What one lysine, a few acids and a tryptophan ask of a small binder

Picture the patch of target that the binder covers: two loops and a short stretch of helix. Tryptophan, proline and phenylalanine make much of it greasy, while a lysine and several acidic residues add charge. The target is a nucleotidyltransferase domain-containing protein from Azohydromonas, and the binder is a 63-residue miniprotein built mainly from two helices. The structures shown here are computed, and so are the changes in binding, which come from a model that judges predicted complexes; nothing has been measured.

Target sequence: MKADVSPLPALALGPAEWDIVRAILARLVPDRPVWAFGSRATGRCKPWSDLDLAVGGTQRLPSALHAELCEAFAESDLPFKVDVLDWSSADASFKALVGPQRVLVQGGRA

Starting binder: HHHMTGEERRRREERRRRKMMIAFIKSIGETIEAILESGLASGEIRRRLEELEEFLEEIARAL

Computed backbone of the complex, before any changes:
Amino acid sequence: MKADVSPLPALALGPAEWDIVRAILARLVPDRPVWAFGSRATGRCKPWSDLDLAVGGTQRLPSALHAELCEAFAESDLPFKVDVLDWSSADASFKALVGPQRVLVQGGRA
Amino acid sequence: HHHMTGEERRRREERRRRKMMIAFIKSIGETIEAILESGLASGEIRRRLEELEEFLEEIARAL
Repeated sequence: MKADVSPLPALALGPAEWDIVRAILARLVPDRPVWAFGSRATGRCKPWSDLDLAVGGTQRLPSALHAELCEAFAESDLPFKVDVLDWSSADASFKALVGPQRVLVQGGRA
Repeated sequence: HHHMTGEERRRREERRRRKMMIAFIKSIGETIEAILESGLASGEIRRRLEELEEFLEEIARAL
């Protein structure tokens, strides 16, 4: 059972919402690991809560690609806002706070 | 090449309106949560605020 585990229970996403998130990430950043963090990752969320995503990888996320991700989520049928963070650009104190609570959404190629 | 039909334009506008309504509901809900976490409300006032938050959740789910 590889790559079949869905993050749905951990993030309070319905199946249709998860399908939208998965499709956008696979299209734009298929080789990068992506985690959720924030209120949805900790289970303290509401229907209106943002989805906070951290995009990983060995290199920074190019500004154009970051903008494409934001636009794709904004144009989608998701009712809530999706915030995209370049994990490589986050400072050490933020990573120390957020790292233990983040939930894997997409495995990358490293 | 790029042509947006009247139907596509209507669907895009509907999505934008729905997202804007969710953003307003979020602002109200966050304010209620701040009051509840502050300890300023107790007893009946606290219960009524909790009921209002549940109602907002129902509205958001219906959008």

On the target, the greasy residues include Pro47, Trp48, Phe73, Pro79 and Phe80; the charged ones are Lys46, Asp50, Glu75 and Asp77. The starting binder is our first template, and the model cannot place it reliably, so we cannot yet say what any of its side chains touch. In each round, swaps are made to the template, and they are kept only if predicted binding improves.

Is binding to the target enhanced by the E57M and R61M variant? Both positions lie on the binder's helix 2, and both swaps trade a charged side chain for a flexible, greasy one. No, predicted binding is diminished, and the template stays. The variant cannot be placed reliably either, so the contacts offer no explanation.

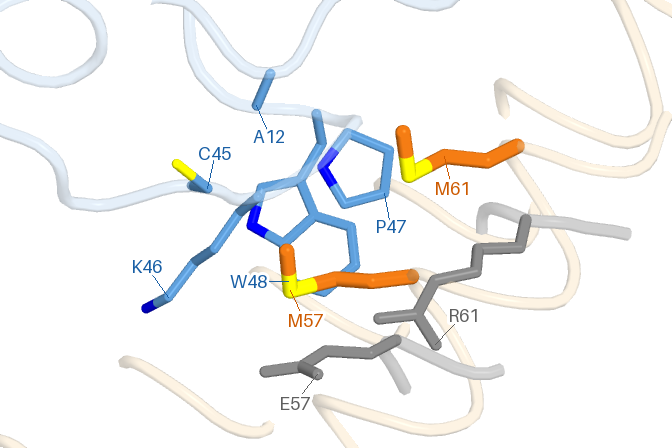
Close-up of E57M and R61M near target residues Lys46, Pro47 and Trp48, with the old side chains gray, the new ones orange and the target's residues blue. Only one of the repeated predictions is pictured each time, with dashes for its possible hydrogen bonds; only those that persist from model to model count as bonds in the text.

Would E33D with E57Q be a step backward for this binder? Glu33 is on helix 1 and Glu57 on helix 2; the first swap shortens an acid, the second removes a charge. Neither old residue has a dependable contact to report. Yes, binding is predicted to worsen, and neither swap is kept. With the pose still uncertain, the cause stays open.

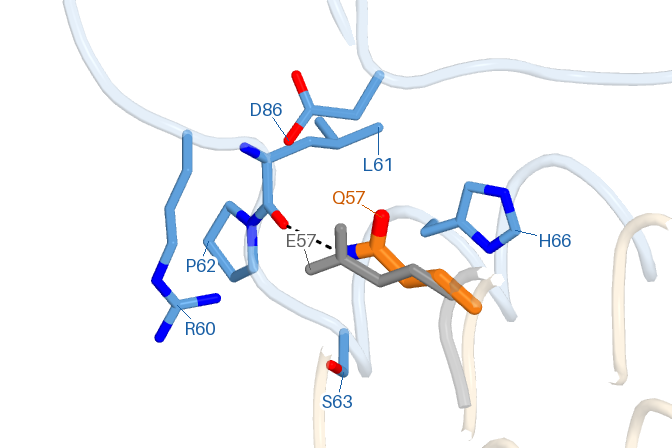
Close-up of E57Q, with target residues Arg60, Leu61, Pro62, Ser63, His66 and Asp86 drawn.

How does pairing E57D with R61K alter the way the binder recognises the target? Both helix 2 swaps keep the charge and change the side chain's size or shape, and the old contacts are again unknown. Predicted recognition worsens, so the template is unchanged. Even conservative swaps can cost something here, but no trustworthy contact tells us why.

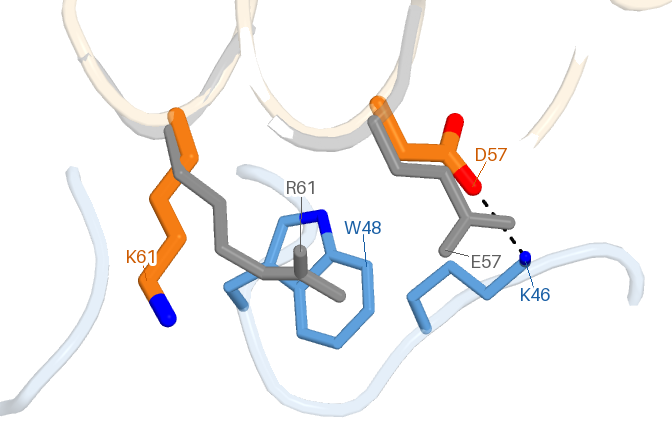
Close-up of E57D and R61K beside target residues Lys46 and Trp48.

Explain whether the E53R and E57I variant gains or loses affinity for the target compared with the template. Two acids on helix 2 go, one replaced by a positive charge and the other by a greasy branched side chain; what they touched is not known. It is predicted to lose affinity, and both swaps are dropped. The new side chains have no reliable placement, so the loss goes unexplained.

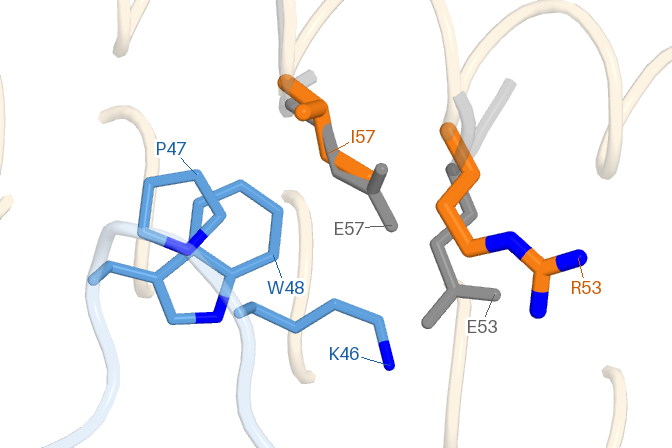
Close-up of E53R and E57I with target residues Lys46, Pro47 and Trp48.

I'd be very thankful if you could tell me whether the K26E and R61Y variant loses or gains affinity relative to the template. Lys26, on helix 1, has its charge reversed; Arg61, on helix 2, gives up its charge for an aromatic ring. Neither starts with a contact we can trust. The prediction is a loss, and the template carries on as before. Nothing in the uncertain pose says which swap matters more.

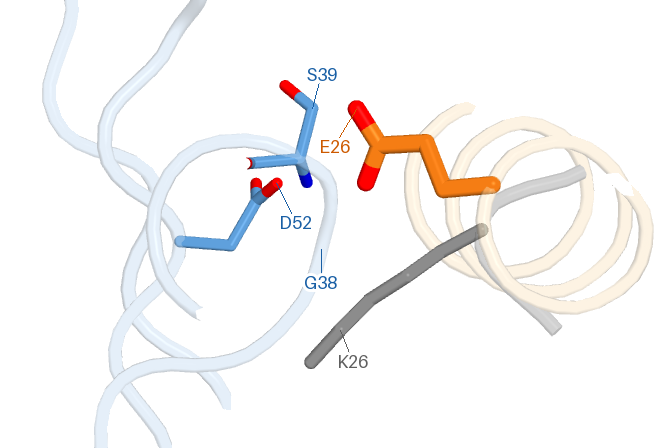
Close-up of K26E with target residues Gly38, Ser39 and Asp52.

Is binding enhanced by the E53D and R61I variant? On helix 2, one acid becomes shorter and one arginine becomes greasy, again from positions whose contacts are undefined. No, it is diminished in the prediction, and the swaps are set aside. The interface remains too poorly defined to supply a reason.

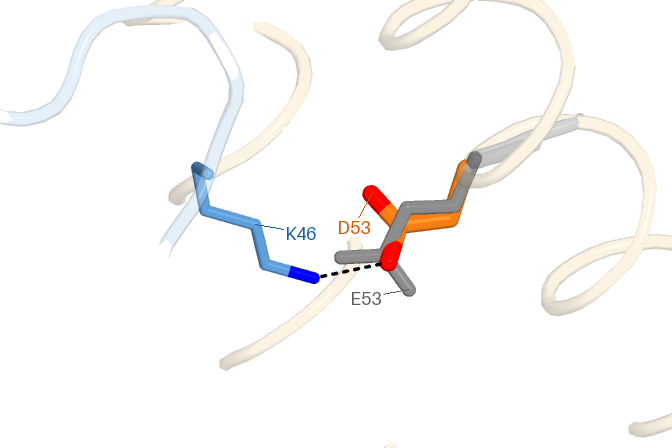
Close-up of E53D beside target residue Lys46.

Would I22M with I45V be a step backward? Ile22 is on helix 1 and Ile45 on helix 2, both greasy, and both remain greasy after the swap. No, a large step forward, as modelled, and both swaps enter the template. The complex now has a pose worth reading: Met22 lies against the target's Trp48 and Pro79, while Val45 has no lasting contact with the target. Methionine's long, flexible side chain probably suits that greasy surface, though the two swaps came together and the credit cannot be divided.

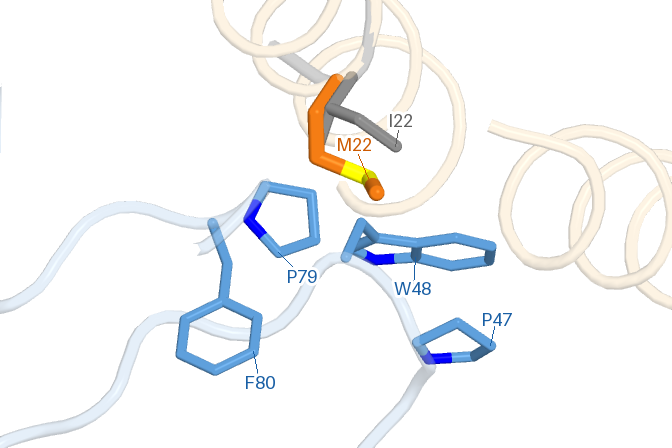
Close-up of I22M with target residues Pro47, Trp48, Pro79 and Phe80.

How does changing both R15E and K19E alter recognition? In the template, Arg15 on helix 1 forms a salt bridge with the target's Asp77, rests against it, and hydrogen-bonds to the backbone of Glu75. Lys19, also on helix 1, hydrogen-bonds to the backbone of Ser76 and Leu78 and lies against Pro79. Predicted recognition worsens severely, and the template holds. The reliable pose is gone. The likely reason is repulsion, since two positive side chains have become negative near a target surface that is already acidic.

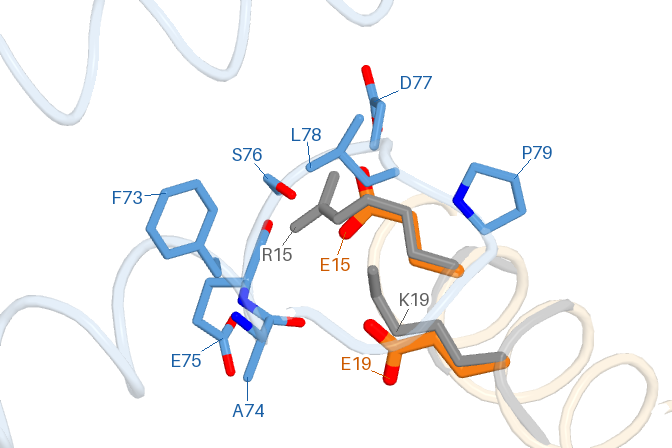
Close-up of R15E and K19E with target residues Phe73, Ala74, Glu75, Ser76, Asp77, Leu78 and Pro79.

Explain whether the R15N and A60W variant gains or loses affinity. Arg15 has the contacts just described; Ala60, on helix 2, sits against the target's Pro47. It loses affinity by a wide margin in the prediction, so neither swap is kept. Trp60 actually touches more of the target, reaching Pro47, Trp48 and Pro79. But Asn15 only grazes Asp77, Arg12 loses its salt bridge with Glu75, and Met22 comes away from Trp48. Lys19 picks up a salt bridge with Asp77 but gives up its hydrogen bond to the backbone of Leu78. Losing the charge at position 15 probably hurts, though the bulky tryptophan may share the blame.

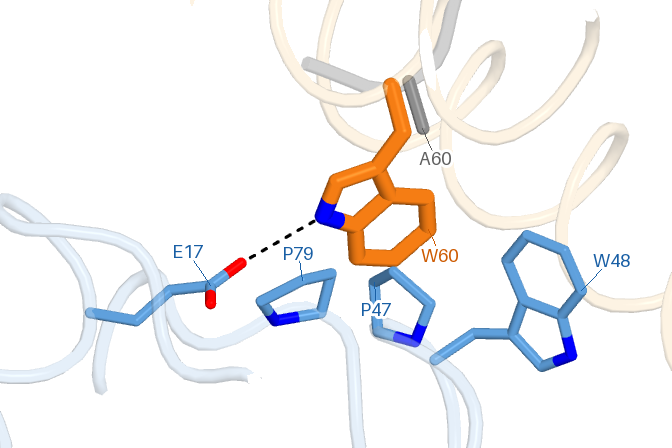
Close-up of A60W with target residues Glu17, Pro47, Trp48 and Pro79.

I'd be glad to know whether the R15Q and E57L variant loses or gains affinity. Arg15 still serves the acidic side of the site, while Glu57 on helix 2 forms a salt bridge with the target's Lys46 and rests against Lys46, Pro47 and Trp48. The model predicts a heavy loss, and the template stands. No dependable pose survives. Both swaps remove a charge that was paired with an opposite one on the target, which plausibly accounts for the damage.

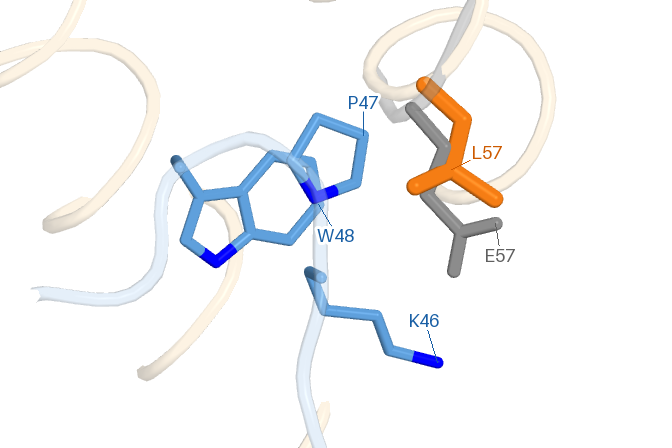
Close-up of E57L with target residues Lys46, Pro47 and Trp48.

Is binding enhanced by the I25V and A62S variant? Ile25, on helix 1, lies against the target's Trp48; Ala62, on helix 2, has no steady contact with the target. Yes, enhanced, the model predicts, and both swaps join the template. Val25 keeps its place on Trp48 and Ser62 still touches nothing steadily, but Met22 now also meets Phe80, and Ala60 also meets Trp48. Perhaps the slightly smaller valine lets its neighbours settle better, although the pairing leaves that unproven.

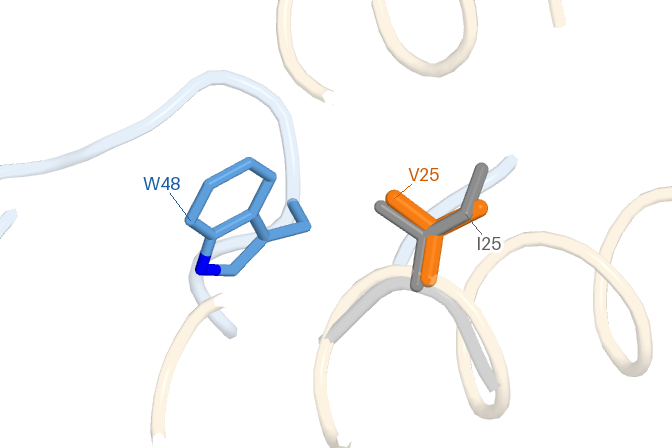
Close-up of I25V beside target residue Trp48.

Would E33M with L63M be a step backward? Glu33, near the end of helix 1, forms a salt bridge with the target's Lys46, and Leu63, in the loop at the end of the chain, just brushes Pro79. Yes, binding is expected to worsen, and the template is kept. Neither methionine holds a steady contact. Lys19 leaves Pro79, Met22 leaves Phe80 and Ala60 leaves Trp48. Losing the charge pair with Lys46 is a plausible part of the cost.

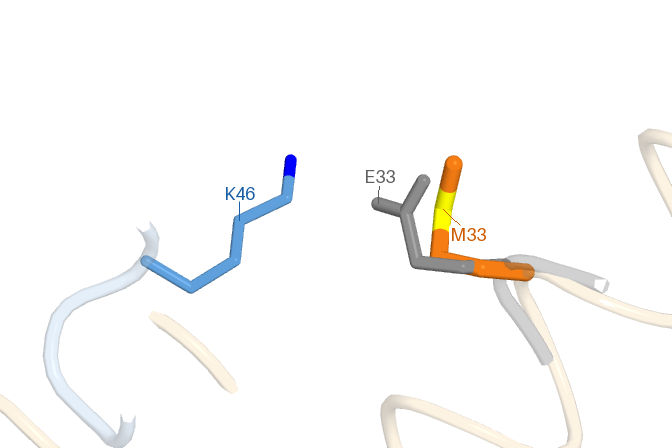
Close-up of E33M beside target residue Lys46.

How does combining R15Y with M22W alter recognition? Arg15 now forms salt bridges with both Glu75 and Asp77 and still hydrogen-bonds to the backbone of Glu75, while Met22 lies against Trp48, Pro79 and Phe80. Recognition is predicted to worsen greatly, and both swaps are discarded. The pose can no longer be trusted. Tyrosine carries no positive charge to answer the acids, and tryptophan may be too bulky and rigid where methionine fits.

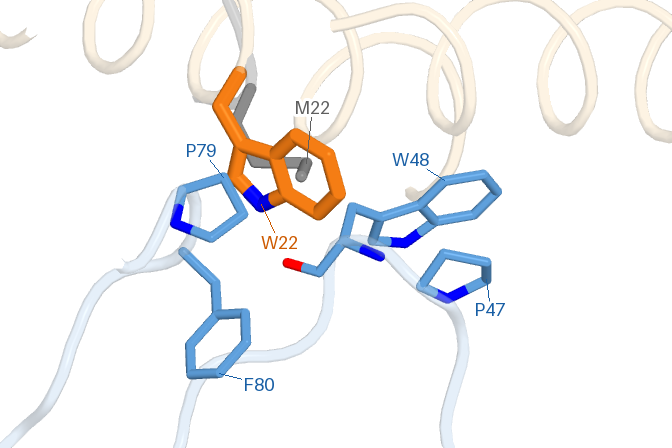
Close-up of M22W with target residues Pro47, Trp48, Pro79 and Phe80.

Explain whether the V25F and E53R variant gains or loses affinity. Val25 rests on the target's Trp48, and Glu53, on helix 2, forms a salt bridge with Lys46. It loses a great deal of affinity in the prediction, and the template is unchanged. Phe25 has only a glancing contact with Trp48, and Arg53 now sits near Lys46, positive beside positive. Glu57 gains contact with Lys46, but Arg12, Lys19 and Met22 lose their contacts with Glu75, Ala74 and Phe80. Like charges repelling at position 53 is one likely cause.

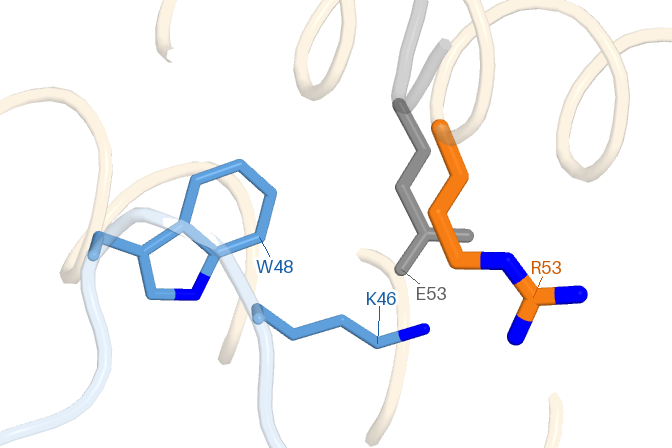
Close-up of E53R with target residues Lys46 and Trp48.

Could you kindly tell me whether the E53V and A60I variant loses or gains affinity? Glu53 holds its salt bridge with Lys46, and Ala60 lies against the target's Pro47 and Trp48. A large loss is predicted, and neither swap goes forward. The reliable pose disappears. Valine cannot replace the lost charge, and isoleucine may be too large for alanine's place.

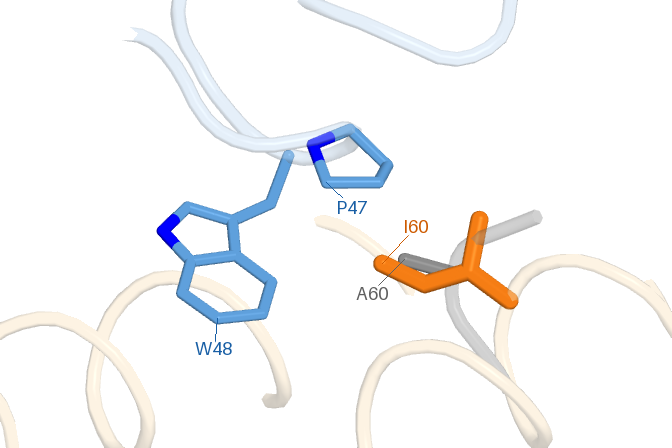
Close-up of A60I with target residues Pro47 and Trp48.

Is binding enhanced by the R15E and R18K variant? Arg15 pairs with Glu75 and Asp77, and Arg18, also on helix 1, hydrogen-bonds to the backbone of Asp77. No, it is sharply diminished in the prediction, and the template remains. Neither new side chain has a dependable placement. An acid at position 15 facing two acids probably repels them; what R18K contributes cannot be separated.

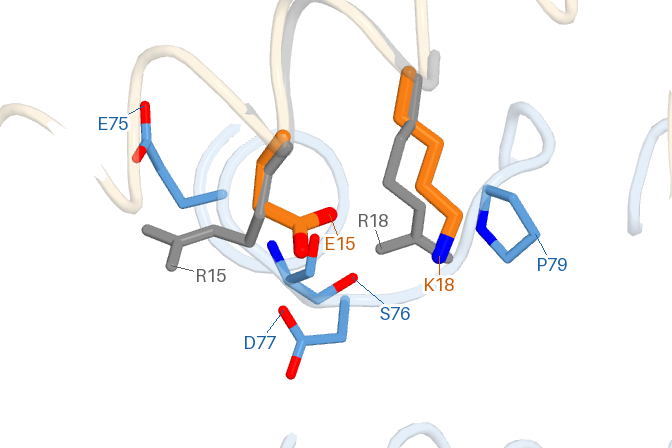
Close-up of R15E and R18K with target residues Glu75, Ser76, Asp77 and Pro79.

Would E33D with A60E be a step backward? Glu33 has its salt bridge with Lys46, and Ala60 its contacts with Pro47 and Trp48. Yes, predicted binding worsens by a wide margin, and both swaps are refused. The pose becomes unreliable. A larger, charged side chain probably sits poorly against proline and tryptophan, though the shorter acid at 33 may matter too.

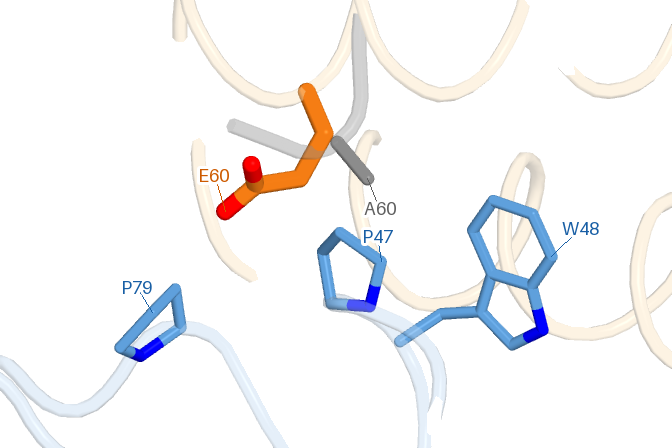
Close-up of A60E with target residues Pro47, Trp48 and Pro79.

How does A60T together with R61K alter recognition? Ala60 touches Pro47 and Trp48, and its neighbour Arg61 touches Pro47. Recognition worsens markedly in the prediction, so the template stays. Thr60 keeps Pro47 but loses Trp48, and Lys61 has no steady contact. Arg12, Lys19 and Met22 also lose contacts, with Glu75, Pro79 and Phe80. Threonine's extra bulk and polarity may be unwelcome on this greasy spot.

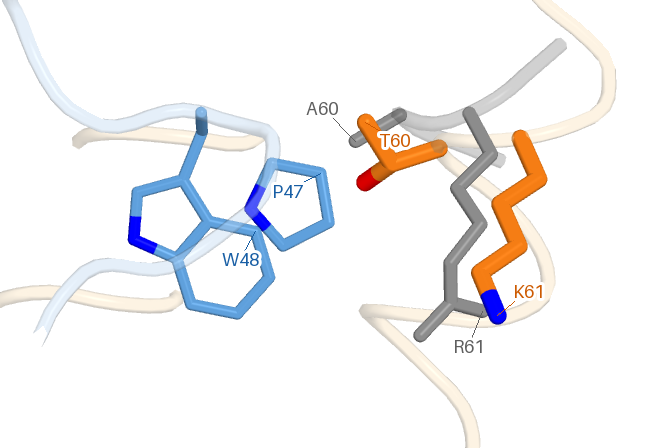
Close-up of A60T and R61K with target residues Pro47 and Trp48.

Explain whether the E33L and E58D variant gains or loses affinity. Glu33 forms its salt bridge with Lys46, while Glu58, on helix 2, has no steady contact with the target. It gains affinity, the model predicts, and both swaps are carried forward. Leu33 gives up the charge pair but lies against Lys46, Asp58 still touches nothing steadily, and Glu53 now also meets Trp48. Leucine may be using the greasy length of the lysine side chain, though the swaps were not tested apart.

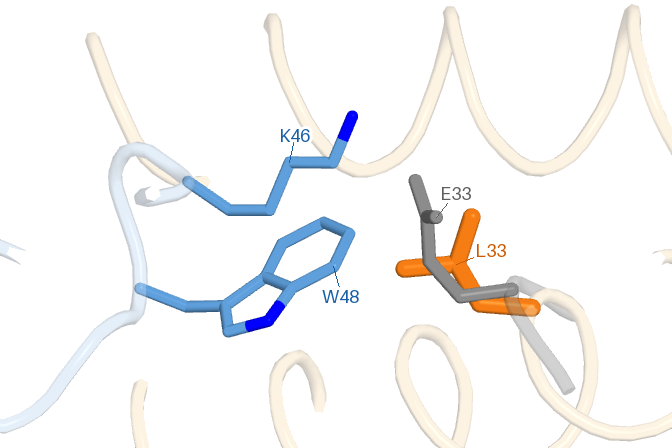
Close-up of E33L with target residues Lys46 and Trp48.

This template is the best of all the designs by prediction, far ahead of the starting binder, and its modelled interface is a confident one. It carries I22M, I25V, E33L, I45V, E58D and A62S.

Final binder: HHHMTGEERRRREERRRRKMMMAFVKSIGETILAILESGLASGEVRRRLEELEEFLEDIARSL

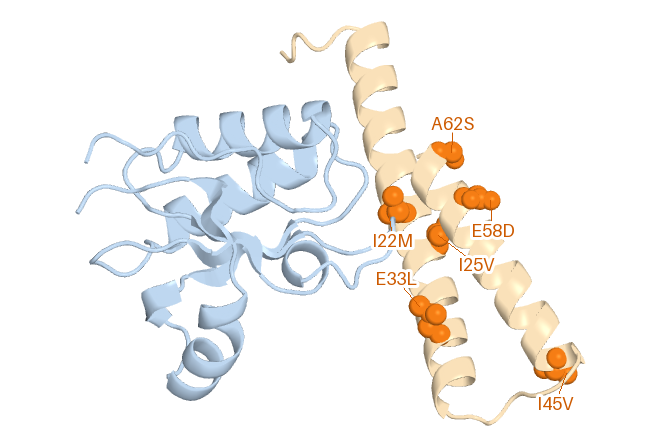
The whole final complex, with the target in pale blue, the binder in pale orange and the side chains that differ from the start as orange spheres.

So what does this target want from a binder? Facing the acids Glu75 and Asp77, the predictions favor positive side chains on helix 1. Arg15 is the clearest case: glutamate, asparagine, glutamine and tyrosine all come with large predicted losses, though always beside another swap. Arg12, Arg18 and Lys19 serve the same region, and Lys26 pairs with Asp50, but these were tested less or not at all.

Around Trp48 and Pro79, the predictions favor greasy side chains of the right size: methionine at 22 rather than isoleucine or tryptophan, and valine at 25 rather than isoleucine or phenylalanine. At 60, small alanine is favored, since tryptophan, isoleucine, glutamate and threonine all fare far worse in their pairings.

Near Lys46, the predictions favor glutamate at both 53 and 57. Every replacement tried there fares worse, even aspartate, though many were judged before the pose was reliable. Position 33 is different: leucine beats glutamate there, yet aspartate and methionine do not, so neither charge nor greasiness alone settles it. Arginine at 61, resting on Pro47, also outlasts every replacement tried.

What to avoid, then, is negative charge facing the target's acids, positive charge facing its lysine, and bulk at position 60. And as Trp60 shows, touching more of the target does not guarantee stronger predicted binding. Because swaps came in pairs, each of these lessons is a well-supported guess, and whether any of these designs truly binds is still unknown.